Client: My target is a cyanobacterial acyltransferase, possibly just one domain of it. The site spans a helix, a strand and the tail loop, and my binder is a nanobody.

The target: MQTAQDKKLRYQICCEKLPLAVYREVAAHLRQVEGVETGLIPQQSQHFDYTQSQVGGLWVEYSEQVNPGARQQVDRILAYYSDRFGPWEPS

The starting binder: EVQLVESGGGLVQTGDSLRLSCAASGSDDEIILMAWFRQAPGKQRELVARVLLVSQKKYADFAKVRFTISRDTAKQTVYLQMSSLRPEDTAVYYCAVRENRSSYWGQGTQVTVSS

Consultant: I number each chain sequentially, without an antibody scheme. All structures and binding outcomes here are computed predictions, not assay results.

Client: Suppose the binder gets D29T and E30Y. What happens to binding?

Consultant: Probably little change. In CDR1, Tyr30 still rests on the target's Leu9 but gives up the salt bridge to its Arg71, so that bridge seems dispensable. Thr29 makes no lasting contact. The start remains the baseline.

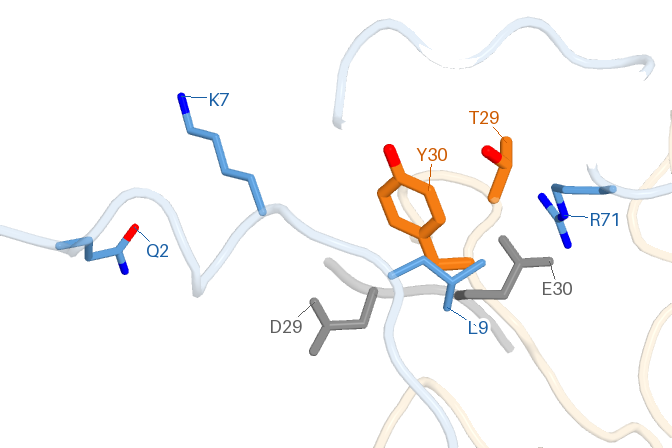
D29T and E30Y near target Leu9 and Arg71, with old side chains gray, new ones orange and target residues blue. Dashes in these pictures mark polar contacts in a single prediction; a bond that most other predictions lack is treated as absent in the text.

Client: What is expected of R50M with R98V?

Consultant: Binding is likely much impaired, with no reliable pose. In CDR2, Arg50 pairs with the target's Glu89 and hydrogen-bonds to its Trp88 backbone; in CDR3, Arg98 contacts the target's Pro90 and Ser91. Nonpolar replacements cannot supply those polar bonds, though either swap could be responsible.

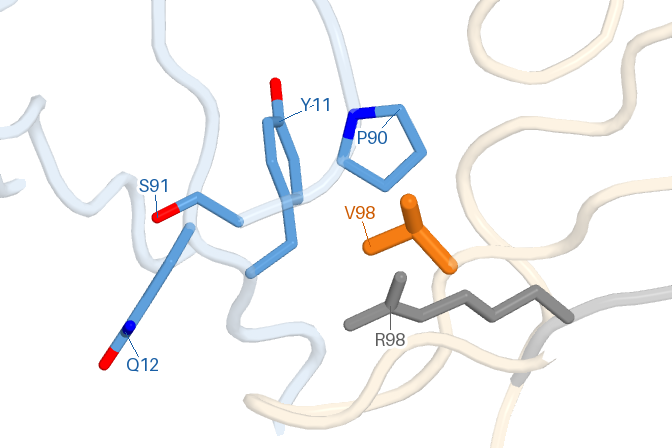
R98V near target Pro90 and Ser91.

Client: Do D28N, L33K and L53G enhance or reduce affinity?

Consultant: They are expected to reduce it sharply, leaving the pose uncertain. Binder Asp28 has no stable contact to lose, but Leu33 and Leu53 lie against the target's Pro90 and Tyr11. A charge and a glycine plausibly spoil that nonpolar packing.

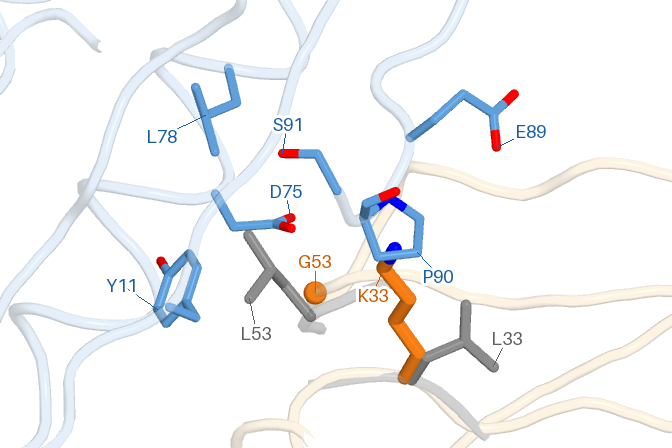
L33K and L53G, overlaid on the baseline's pose, near target Tyr11 and Pro90.

Client: Is the L52I, L53V mutant better, worse or a tie?

Consultant: Far worse in the prediction, with no dependable placement. Binder Leu52 covers the target's Trp88, Glu89 and Pro90, and Leu53 meets its Tyr11. Both replacements stay hydrophobic but branch nearer the backbone, so shape may matter.

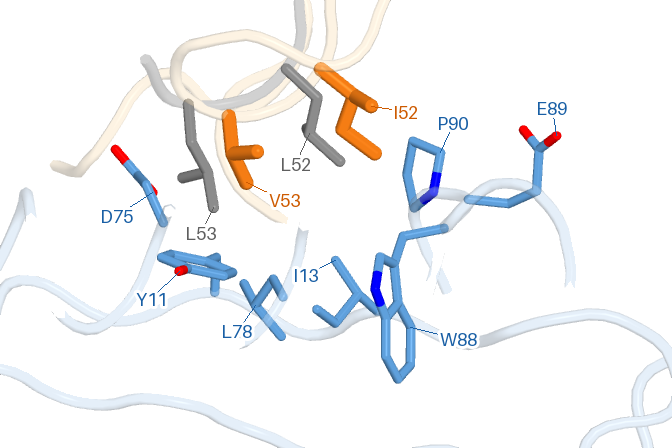
L52I and L53V near target Tyr11, Trp88 and Pro90.

Client: Does I32L weaken or strengthen the grip?

Consultant: Neither, by prediction. Leu32 in CDR1 keeps the contact with the target's Tyr11 and also reaches its Pro90, without evident benefit. The baseline stays.

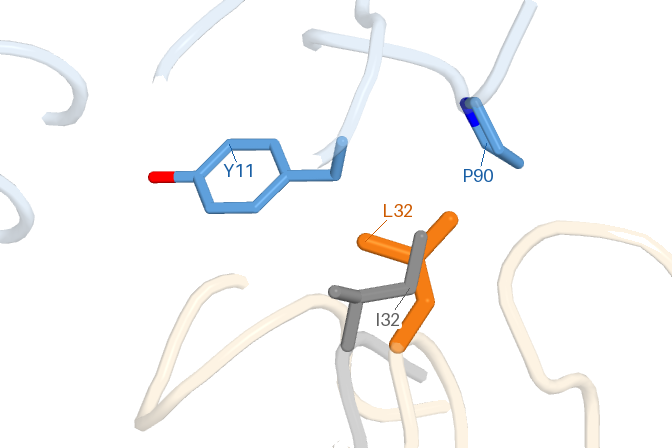
I32L near target Tyr11 and Pro90.

Client: Suppose E30N and V54Q go in together?

Consultant: Binding would likely improve, and this becomes the baseline. Asn30 keeps touching the target's Leu9 without the Arg71 salt bridge, while binder Asp29 gains a backbone hydrogen bond to Arg71. Gln54 retains the backbone bond to the target's Asp75 but loses valine's packing. These contacts don't clearly explain the gain.

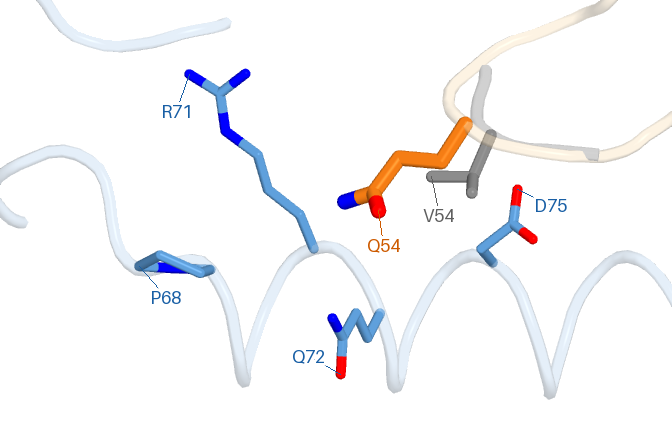
V54Q near target Arg71 and Asp75.

Client: How do N30D, S55H and Q56H compare with that baseline?

Consultant: Likely much impaired. Binder Ser55 and Gln56 both hydrogen-bond to the target's Asp75. The histidines merely lean on the helix, His55 at Asp75 and His56 at Leu78 and Ala79, while Asp30 only grazes the target's Leu9. Losing both bonds may contribute.

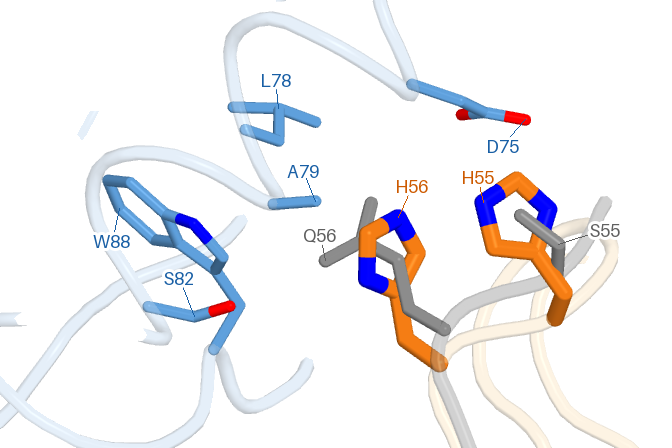
S55H and Q56H near target Asp75, Leu78 and Ala79.

Client: Are L52F and K58Y enhancing or reducing?

Consultant: Expected to be reducing. Phe52 gains the target's Ile13 and Glu89 but leaves its Trp88, and Tyr58 forfeits lysine's salt bridge to Glu89. Binder Arg50, Gln54 and Ser55 also lose hydrogen bonds, which may outweigh the new contacts.

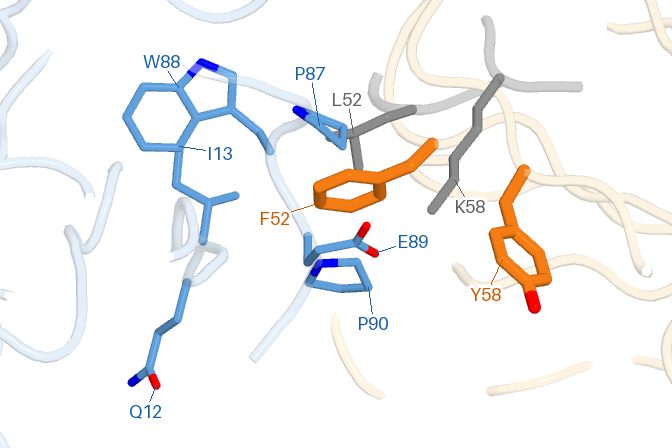
L52F and K58Y near target Ile13, Glu89 and Pro90.

Client: Better, worse or tie for L33V with S55D?

Consultant: Predicted far worse, without a credible pose. Valine shortens the side chain meeting the target's Pro90. Aspartate replaces a hydrogen-bond donor to the target's Asp75 with a like charge, which could repel.

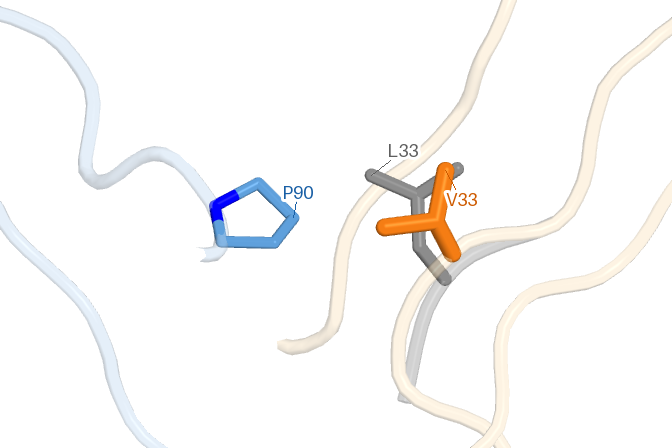
L33V near target Pro90.

Client: What does K58E do to the grip?

Consultant: It is predicted to weaken it. Lys58 in CDR2 pairs with the target's Glu89, whereas Glu58 only brushes its Pro87. An acid probably suits this acidic neighborhood poorly.

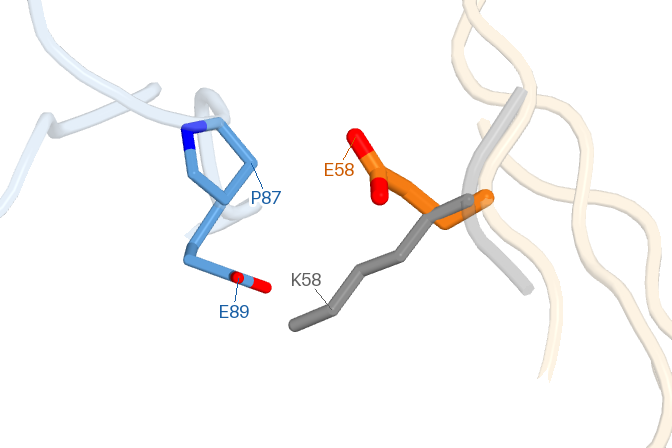
K58E near target Pro87 and Glu89.

Client: Suppose we introduce N30P and I32V?

Consultant: Binding would probably weaken greatly. Both positions still touch the target's Leu9 and Tyr11, but binder Asp29 and Gln54 lose their backbone bonds to the target's Arg71 and Asp75. Proline may constrain CDR1 awkwardly, though its effect isn't isolated.

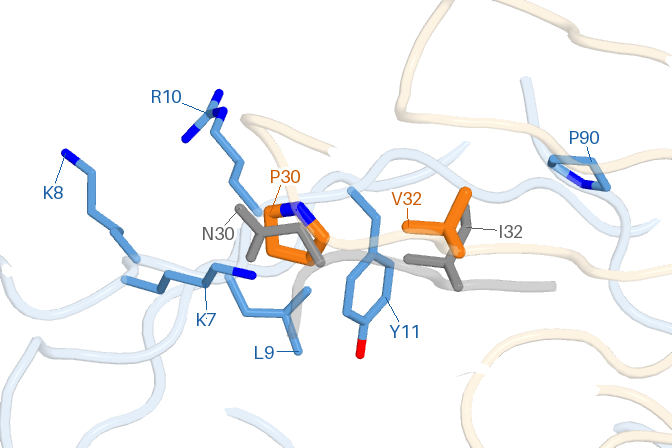
N30P and I32V near target Leu9 and Tyr11.

Client: What is the outlook for I32L, L33R and K58Q?

Consultant: Likely far below the baseline, with the pose unresolved. I32L alone was neutral earlier, so suspicion falls on the others. Arg33 puts a long, charged chain where leucine meets the target's Pro90, and Gln58 cannot form a salt bridge with its Glu89.

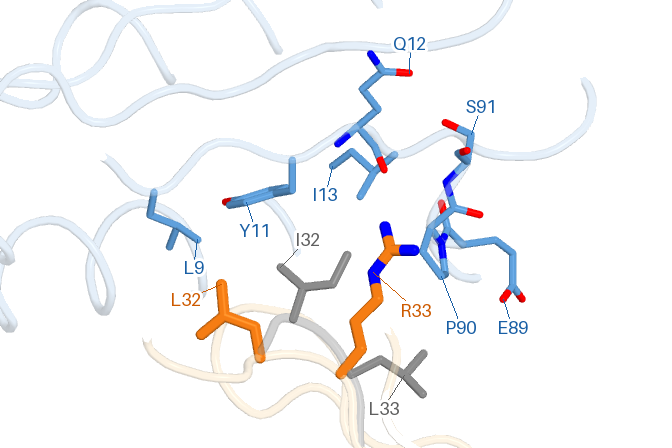
I32L and L33R, overlaid on the baseline's pose, near target Tyr11 and Pro90.

Client: Would D28F, R50E and N100Q raise or lower affinity?

Consultant: They are expected to lower it. Phe28 finds no lasting contact. Gln100 in CDR3 packs against the target's Gln12 and bonds to its backbone, where asparagine hardly reached the target. But Glu50 trades arginine's bonds for a like charge beside the target's Glu89, the likeliest cost, and binder Lys58 loses its bridge too.

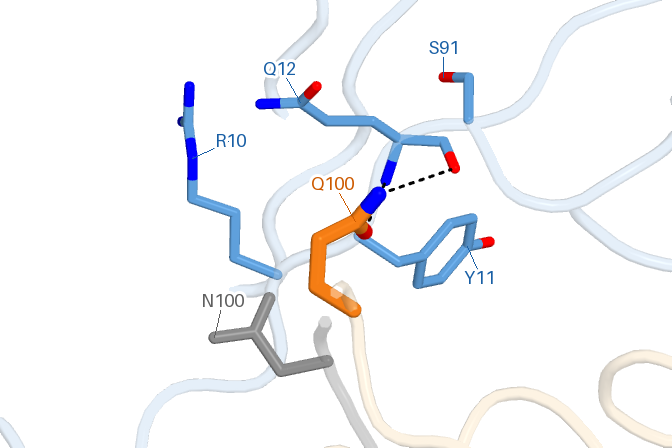
N100Q near target Arg10 and Gln12.

Client: And L53G alone: better, worse or tie?

Consultant: Computed to be far worse, with no trustworthy pose. This isolates the binder's Leu53. Glycine removes the side chain lying against the target's Tyr11 and may also loosen CDR2.

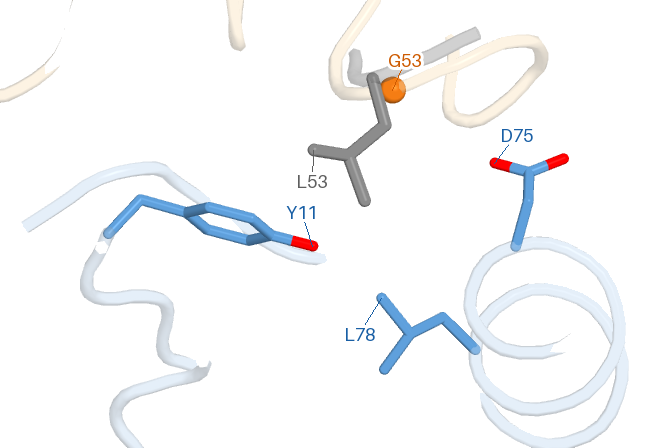
L53G near target Tyr11.

Client: Do L52W, Q54L and Q56V tighten or loosen the grip?

Consultant: They loosen it greatly in the model, which settles on no pose. Tryptophan may be too bulky against the target's Trp88 and Pro90. The other swaps replace glutamines bonded to its Asp75, so the cause is unclear.

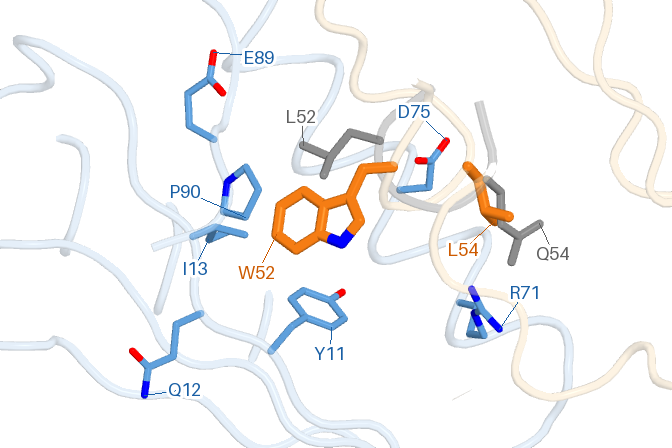
L52W and Q54L near target Asp75 and Pro90.

Client: Suppose Q56I is the only swap?

Consultant: Binding would likely improve, making this the baseline. Ile56 surrenders a hydrogen bond to the target's Asp75 and nestles against its Leu78, Ala79 and Trp88. Binder Gln54 and Ser55 add contacts with Asp75. That nonpolar patch appears to suit isoleucine better than an amide.

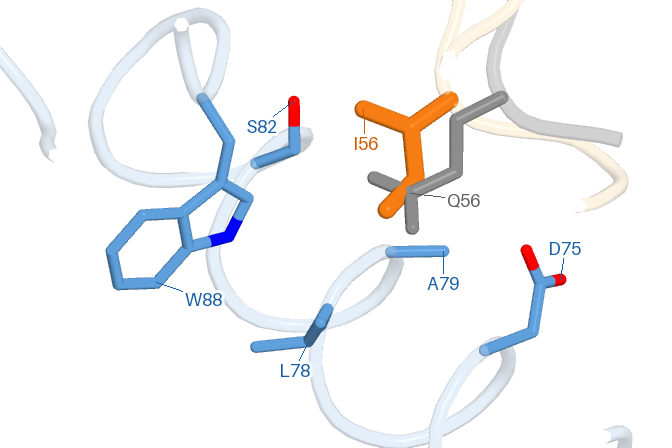
Q56I near target Leu78, Ala79 and Trp88.

Client: How do L53W, Q54N and I56K fare against it?

Consultant: Likely much worse, with no convincing pose. Trp53 may crowd the target's Tyr11, Asn54 shortens a side chain resting on its Asp75, and Lys56 brings charge to the nonpolar patch. Any could contribute.

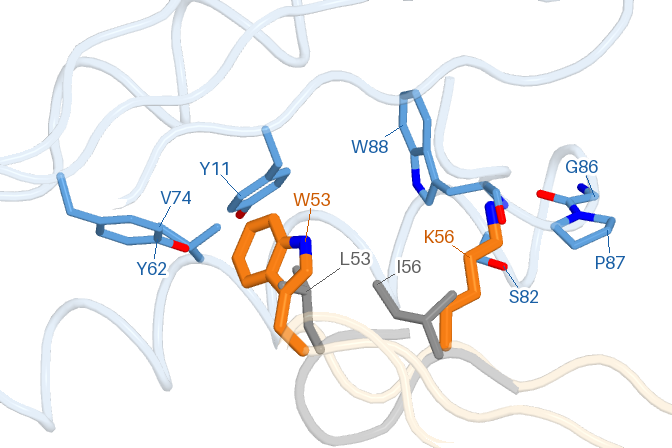
L53W and I56K, overlaid on the baseline's pose, near target Tyr11 and Trp88.

Client: Are I32L, L52F and N100Q together enhancing or reducing?

Consultant: Expected to be enhancing, and all are kept. Leu32 spans the target's Tyr11 and Pro90. Phe52 adds its Ile13 and Glu89 while holding Trp88 and Pro90, and Gln100 packs on its Gln12 and bonds to that backbone. Binder Asn30 gains a bond to the target's Arg10 backbone, though Asp29's bond and Lys58's salt bridge go. Each swap appeared earlier in a tied or losing mutant, so context seems to matter, and none earns sole credit.

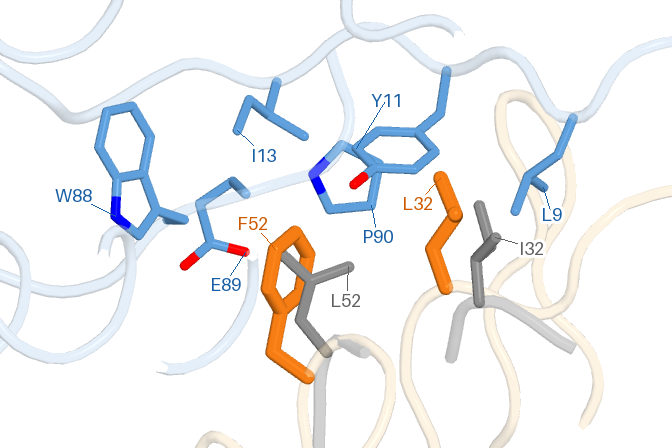
I32L and L52F near target Tyr11, Ile13, Trp88 and Pro90.

Client: Which design is best overall?

Consultant: That last mutant, carrying E30N, I32L, L52F, V54Q, Q56I and N100Q. It is predicted to bind far better than the start, with a confidently modelled interface.

Its sequence: EVQLVESGGGLVQTGDSLRLSCAASGSDDNILLMAWFRQAPGKQRELVARVFLQSIKKYADFAKVRFTISRDTAKQTVYLQMSSLRPEDTAVYYCAVREQRSSYWGQGTQVTVSS

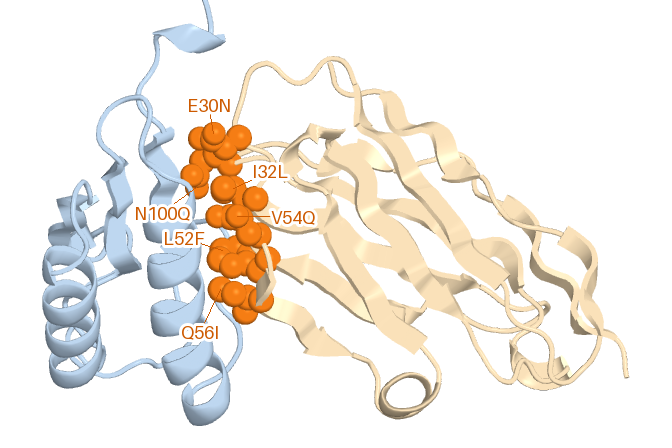
The final complex, with the target pale blue, the binder pale orange and side chains differing from the start as orange spheres.

Client: What does this target want from a binder?

Consultant: The predictions favor a hydrophobic center, mostly from CDR2: Leu53 on the target's Tyr11, Phe52 across its Ile13 and tail loop, and Ile56 on its Leu78 and Ala79. Leucine or isoleucine serves at binder position 32.

Around that center they favor polar partners: Arg50 for the target's Glu89 and Trp88 backbone, Gln54 and Ser55 for its Asp75, and the amides Asn30 and Gln100 for its strand backbone. Binder Leu33 and Arg98 are prudent to keep, though neither was changed alone.

The clearest things to avoid are glycine at binder position 53 and an acid at 58. Mutants with several swaps also caution against acids at 50 or 55, positive charge at 33 or 56, tryptophan at 52 or 53, and proline at 30.